The binder covered a mixed surface on the SAV-6107-like HEPN domain-containing protein from Rarobacter faecitabidus: a nonpolar patch on its helices, an arginine-rich loop, and an arginine and phenylalanine near its C-terminus.

Target sequence: MVELTQAEGAARVRPMRHVPVRRPGFDLVRRAEDELTAARSAEDAESAYIYGHLAALRYAAAVLAALGPALRRSRSKSVWVQLADRAPQFAHWAAIFEESSRTRSALEAGLAVDLSGDQVSRCLRNADEFGAEVTTFVDVLSHSGEASVPHWSRERFAS

The starting design, a two-helix minibinder of 79 residues: SLEELSKKIDRLEKIRDDFEASAKKAIRDLESQARKSKDPKEKASLEKQVSDLQEAAEETSERLDQKIHVANIAHILAQ

Here is the predicted structure of the unmutated complex.
Amino acid sequence: MVELTQAEGAARVRPMRHVPVRRPGFDLVRRAEDELTAARSAEDAESAYIYGHLAALRYAAAVLAALGPALRRSRSKSVWVQLADRAPQFAHWAAIFEESSRTRSALEAGLAVDLSGDQVSRCLRNADEFGAEVTTFVDVLSHSGEASVPHWSRERFAS
Amino acid sequence: SLEELSKKIDRLEKIRDDFEASAKKAIRDLESQARKSKDPKEKASLEKQVSDLQEAAEETSERLDQKIHVANIAHILAQ
């Protein structure tokens, strides 16, 4: 038997995504914008590329945070696989940044990467364009208010 | 750390999965008792217990879902 008190269960409406809550996606969008600003100010190509990719990573995290809990375990998958699975409209960005993540890993491991100015500029431009789409996505979600209470949650214990 | 977050997520997912399995079994047992009852008052009471347990279990699972979600976001950001 599950031990619940009246104060814990019955007195509290479920804090589901359907009720107005803090907008954690917006905080991550702001942080991604800051990282992109840092990328533009970086002293060398490798740092600019790394910061640009981290900005994209935070934009992807903002989408996932705004979508709420996953129905399936997804932690073993890269964030880009998770993004493409849960927000198919971003699948092409997910593919672009999954490829970028290999370049970032090589740079951080100290491997010789022939990183051109065009590659850096494209990374930053991609992060900026992805970020604009994410900002719109998070804005639309917050203005639609609550979607319905997750229907599948109530069905997990239905007879 | 990445390893600590990974272990935390694993523990929370196991707690949720085990809880859901136990709650589903308890609900099925109460439903069976309700079906077998010949006393209308007892049957109504058992059916209310089913409904109450379904609601309480859903609330608990949703709290665990949210804890897992927060930990997953933190894990992403630690990479």

Every structure and binding outcome here was computed, and none was measured. Each mutant was built on and compared with the reference, meaning the best design up to that point.

## Mutant 1: D65E

Binder D65, in helix 2, lay against target P69 and formed a salt bridge with target R156. Lengthening it to glutamate was predicted to weaken binding greatly, and no reliable pose emerged. The charge was unchanged, so the extra reach may have been a poor fit here.

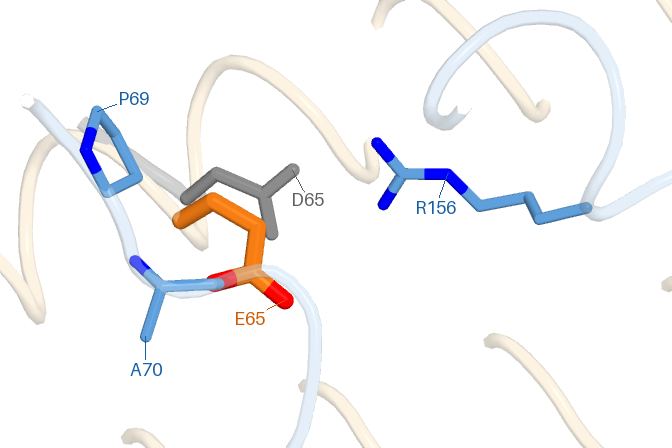
Binder D65E near target P69, A70 and R156, with the old side chain gray, the new one orange and target residues blue, as in all the close-ups. Only one of the repeated predictions is pictured each time, with dashes for its possible hydrogen bonds; the text goes by what most predictions agree on, which may be fewer bonds.

## Mutant 2: H69R

Binder H69 nestled against target A65, G68 and P69 and hydrogen-bonded to the G68 backbone. Arginine came out far behind in the prediction, with no dependable placement on the target. A compact ring probably suits this spot better than a long, flexible cation.

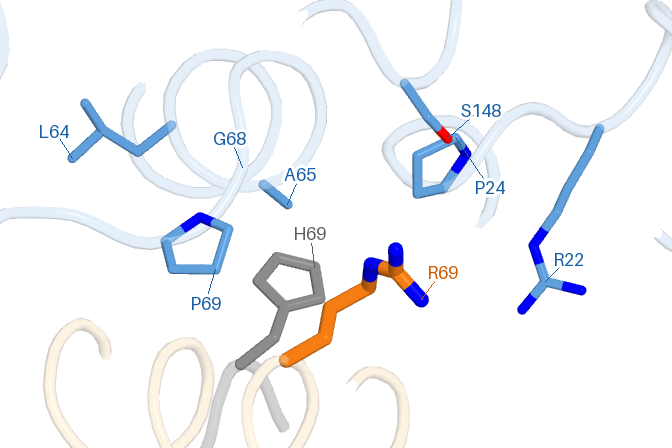
Binder H69R with target L64, A65, G68 and P69.

## Mutant 3: E58K/D65G/Q79E

Binder E58 and D65 both paired with target R156, and also touched target F157 and P69, respectively. Binder Q79 made a backbone hydrogen bond to target R104. This mutant was a much poorer predicted binder and lacked a credible pose. Removing both acids and putting lysine near R156 was a plausible cause, though no replacement was tested alone.

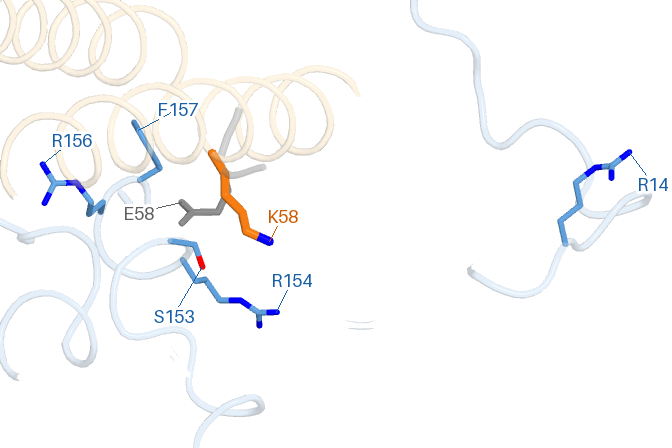
Binder E58K with target S153, R156 and F157.

## Mutant 4: E13N/F19L/I73T

In helix 1, binder E13 formed a salt bridge with target R73, while F19 only grazed target F157. In helix 2, I73 rested on target L64 and A65. The combination was expected to hurt badly, and the complex could not be modelled with confidence. Polar threonine may have suited the nonpolar patch poorly, but the other replacements could have contributed.

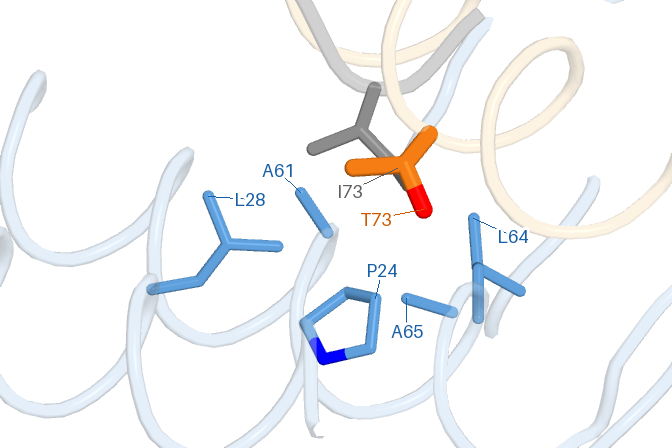
Binder I73T with target L28, A61, L64 and A65.

## Mutant 5: L77Y

Binder L77, near the end of helix 2, sat against target L28. Tyrosine came out behind in the prediction. It kept L28 and reached target R31 and R58, but the pose shifted: binder E13 gained a salt bridge to target R75, and binder E58 lost its bridge to target R156. The larger ring apparently bought its new contacts by disturbing the overall fit.

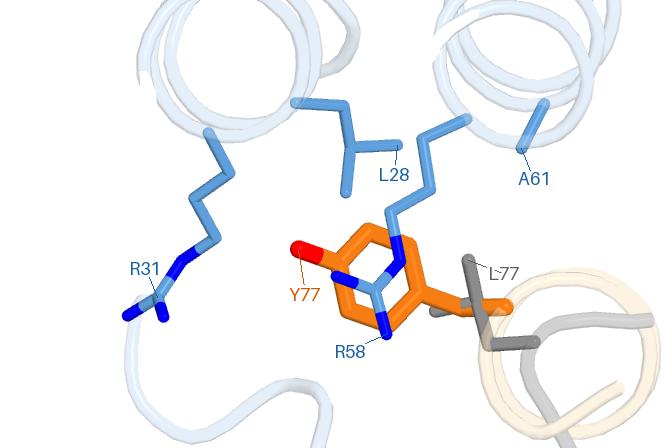
Binder L77Y with target L28, R31, R58 and A61.

## Mutant 6: S6W/E58Q/I73W

Binder S6 had no consistent contact, E58 engaged target R156 and F157, and I73 covered target L64 and A65. Predicted binding fell sharply, leaving no trustworthy pose. Crowding by tryptophan at 73 or the lost charge at 58 might account for it, but their effects could not be separated.

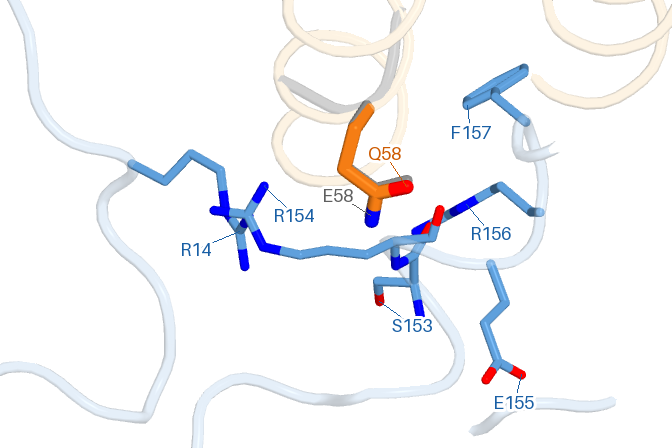
Binder E58Q, overlaid on the earlier design's pose, with target S153, R156 and F157.

## Mutant 7: T60V/E62Q/H69S

Binder T60 made no lasting contact, E62 brushed target R156, and H69 sat against target A65, G68 and P69. The mutant was a far poorer predicted binder, with its placement unresolved. Losing the histidine ring was the likeliest cause, an inference consistent with H69R but not isolated here.

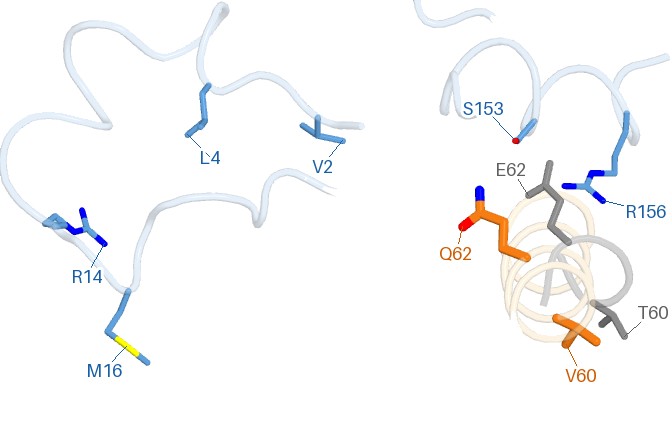
Binder E62Q and T60V with target R14, M16, S153 and R156.

## Mutant 8: D29S/S61V/R63G

Binder S61 lay against target R156 and F157, whereas D29 and R63 had no regular contact. These replacements were predicted to strengthen binding, and D29S/S61V/R63G became the reference.

V61 kept both partners, and S29 and G63 stayed off the target. Valine plausibly offered more nonpolar surface to the phenyl ring and the arginine's aliphatic stem, although the credit belongs to the set. The gain came despite binder E58 losing its bridge to target R156, binder D65 leaving target P69, and binder R16 approaching the like-charged R156.

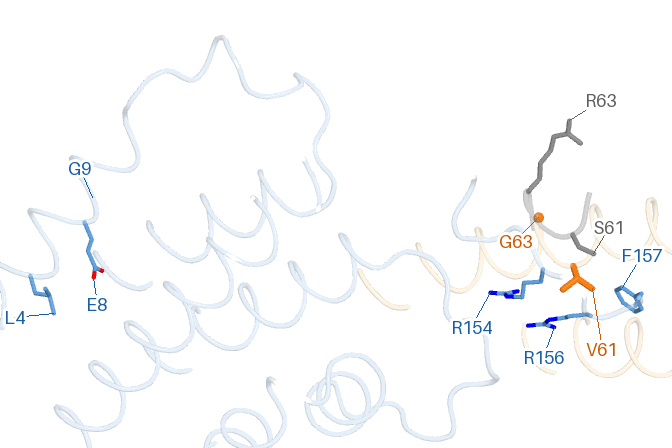
Binder S61V and R63G with target R154, R156 and F157.

## Mutant 9: E20I

Binder E20, in helix 1, formed a salt bridge with target R156 and touched target F157. Isoleucine was expected to hurt binding. It contacted both residues but could not pair with the arginine's charge, suggesting that nonpolar contact alone was insufficient here.

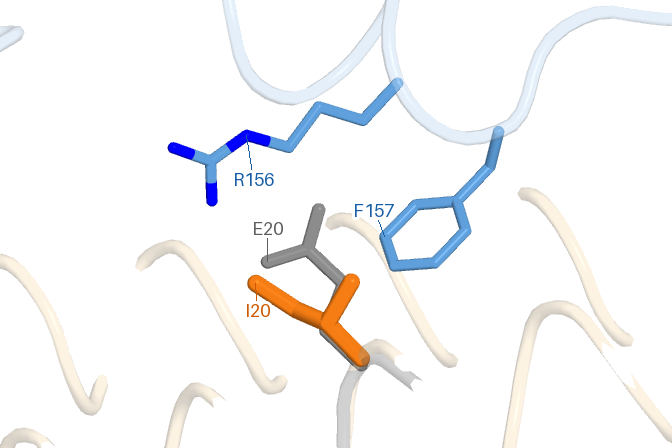
Binder E20I with target R156 and F157, the old binder overlaid on the new pose.

## Mutant 10: Q54V

Binder Q54 leaned on target F157 and hydrogen-bonded to its backbone. With valine, predicted binding was essentially unchanged, so the reference stood. V54 kept the packing without the hydrogen bond, which was either worth little or offset by the more nonpolar contact.

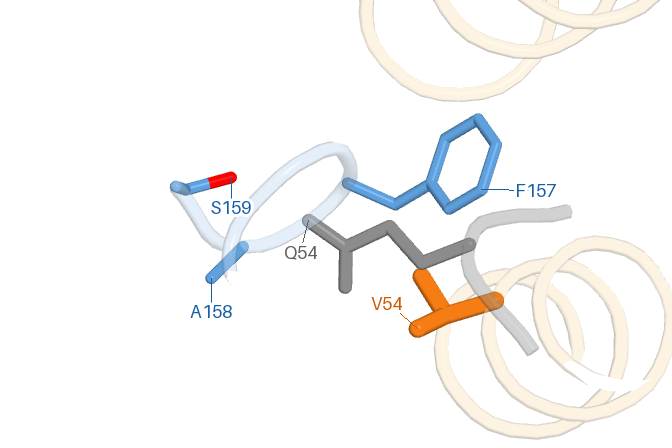
Binder Q54V with target F157, A158 and S159.

## Mutant 11: E13M

In the current reference, binder E13 only skimmed target R73 and S74. Methionine came out ahead in the prediction, and E13M was carried forward. M13 settled against R73, while binder E58 regained its bridge to target R156 and binder I76 picked up contact with target L57. A flexible nonpolar chain along the arginine probably did more than an acid that was no longer paired.

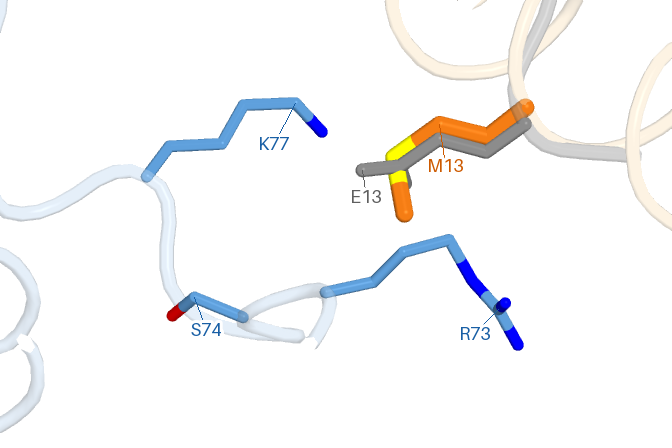
Binder E13M with target R73, S74 and K77.

## Mutant 12: S6W/R16W/A23W

Binder S6 now touched and hydrogen-bonded to target K77, R16 sat near target R156, and A23 contacted target F157. The triple tryptophan mutant was a poorer predicted binder.

W6 lay against target R75 and K77, W16 against target R73, and W23 against F157. However, the S6 hydrogen bond was gone, binder I9 and D10 lost K77, and binder E20 lost F157. The added bulk seemed to displace useful contacts, outweighing any relief of the repulsion at R16.

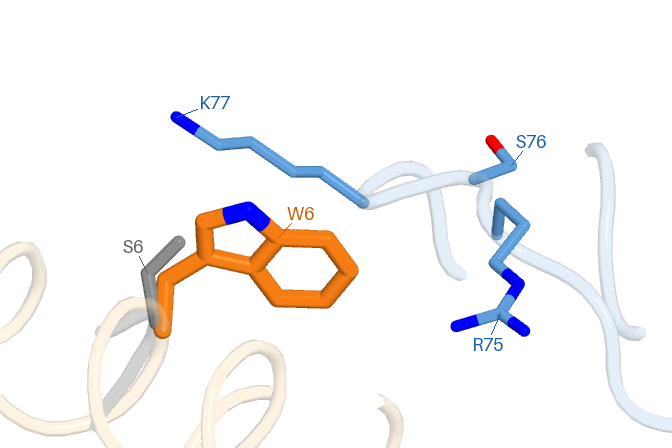
Binder S6W with target R75, S76 and K77, the old binder overlaid on the new pose.

## Mutant 13: S6T/E58W/I73R

Binder S6 engaged target K77, E58 met target R156 and F157, and I73 lay on target L64 and A65. The replacements were predicted to weaken binding severely, and no convincing pose remained. A charge on the nonpolar patch and a bulky ring in place of an acid were both plausible liabilities.

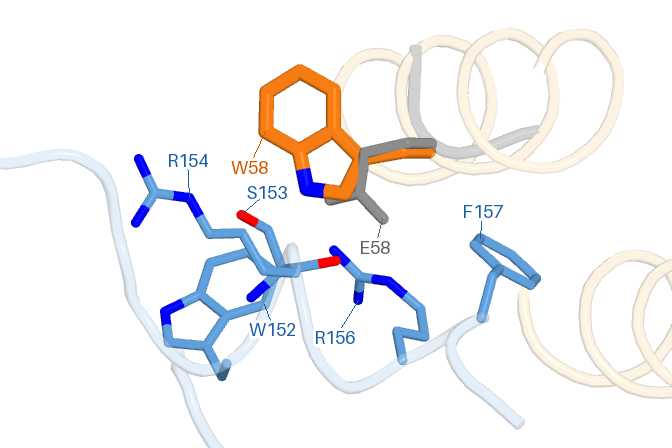
Binder E58W, overlaid on the earlier design's pose, with target W152, R156 and F157.

## Mutant 14: S45A/E58N/L77A

Binder S45 had no persistent contact, E58 bridged to target R156 beside F157, and L77 rested on target L28. The mutant finished far behind in the prediction.

A45 stayed off the target, N58 touched target W152 and F157 without a salt bridge, and A77 scarcely reached target L28, R31 and R58. Binder I76 gained target A61, but binder S6 and H75 lost target K77. Weakening two separate parts of the interface together may explain the size of the drop.

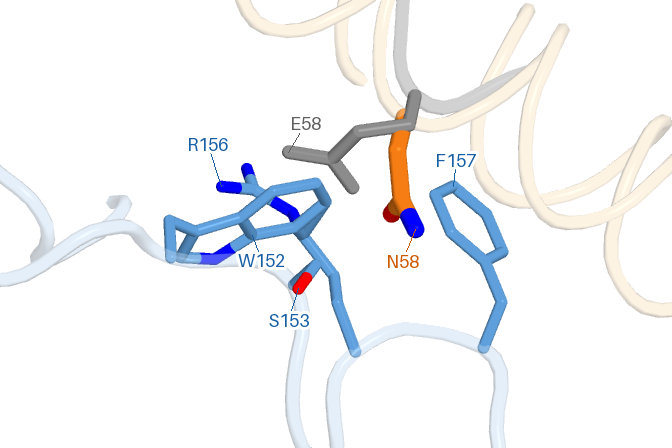
Binder E58N with target W152, S153, R156 and F157.

## Mutant 15: A23Y/D65E/I73L

Binder A23 touched target F157, D65 paired with target R156, and I73 covered target L64 and A65. Together, the replacements were expected to hurt.

Y23 made no stable contact, E65 switched to target R73, and L73 kept only A65. Binder L77 gained target R58 and binder R16 moved away from R156, but binder E20 and K24 lost F157. Looser packing around F157 and L64 probably contributed. Unlike in mutant 1, E65 was compatible with a pose in this background, though with a different partner from aspartate's.

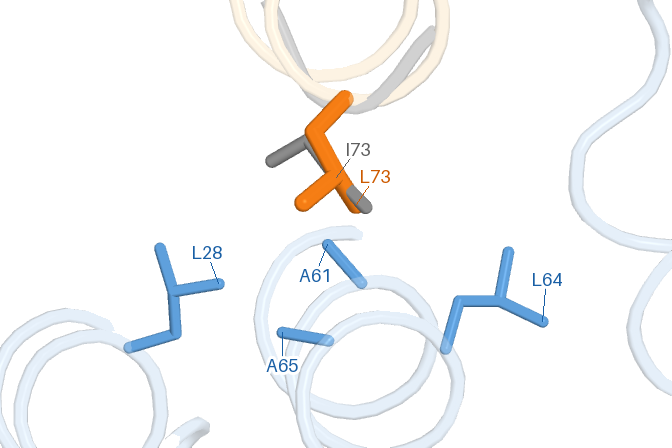
Binder I73L with target L28, A61, L64 and A65.

## Mutant 16: E55A

Binder E55, in helix 2, had no sustained contact with the target. Alanine made no appreciable difference to predicted binding and was not kept. It made no contact either, as would be expected outside the interface.

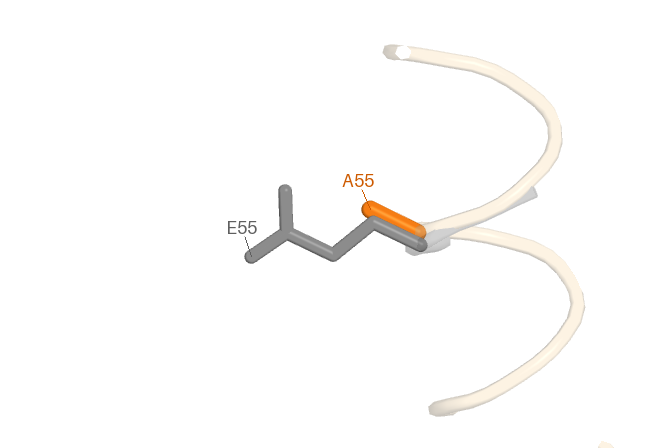
Binder E55A, with no target residue close enough to be drawn.

## Mutant 17: I76F

Binder I76 fitted against target L57 and V79. Phenylalanine gave a much poorer predicted binder, with no well-supported pose. Both side chains are hydrophobic, so the size and rigid shape of the ring were the likely problem.

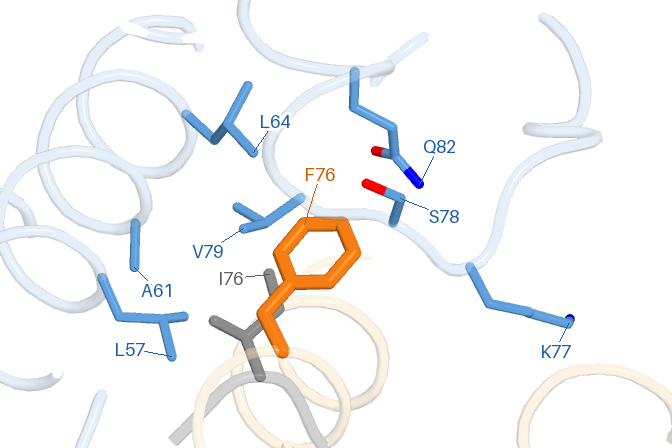
Binder I76F with target L57, A61, L64, V79 and Q82.

## Mutant 18: E62K

Binder E62 made only glancing contact with target R156. Reversing its charge left the prediction about level, and the reference was retained. K62 had no steady partner, while binder N72 gained a hydrogen bond to target R73 and binder D17 lost its bridge to that residue. Position 62 seemed too peripheral for its charge to matter much.

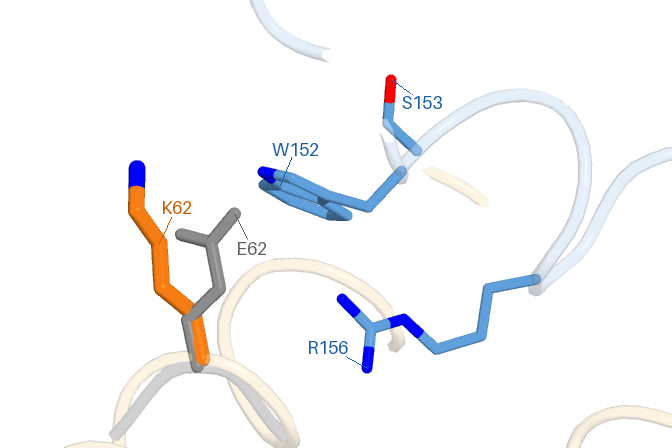
Binder E62K with target W152, S153 and R156.

## What the predictions favored

The best design was mutant 11, carrying E13M/D29S/S61V/R63G. It came out far ahead of the start in predicted binding, with a confidently modelled interface.

Its sequence: SLEELSKKIDRLMKIRDDFEASAKKAIRSLESQARKSKDPKEKASLEKQVSDLQEAAEETVEGLDQKIHVANIAHILAQ

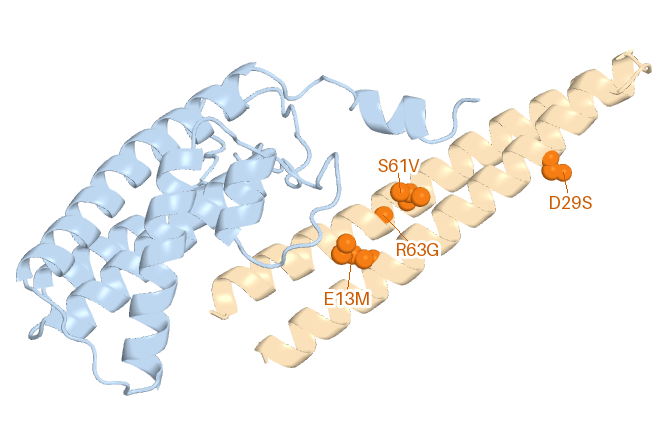
The whole final complex, with the target pale blue, the binder pale orange and side chains that differ from the start as orange spheres.

Around target F157, the predictions favored close packing from binder E20, A23, K24, I27, Q54, A57, E58 and V61, with valine also tolerated at 54. Beside target R156, they favored glutamate at binder 20 and 58 and aspartate at 65. The case for E58 was less direct, since it was only replaced in combinations and its salt bridge came and went.

Along the target's basic loop, methionine at binder 13 was preferred to glutamate against R73, which also paired with binder D17. Binder S6 and D10 supplied polar partners for target K77. Histidine at binder 69 suited target A65, G68 and P69.

On the target's nonpolar patch, the predictions favored medium-sized aliphatic side chains: binder I73 on L64 and A65, I76 on L57 and V79, and L77 on L28. They argued against aromatics at 76 or 77, arginine at 69 and stripping acids from around R156. Every combination that altered I73 or placed a large ring at 23 also fell behind, whereas binder 55 and 62 tolerated the replacements tried there alone.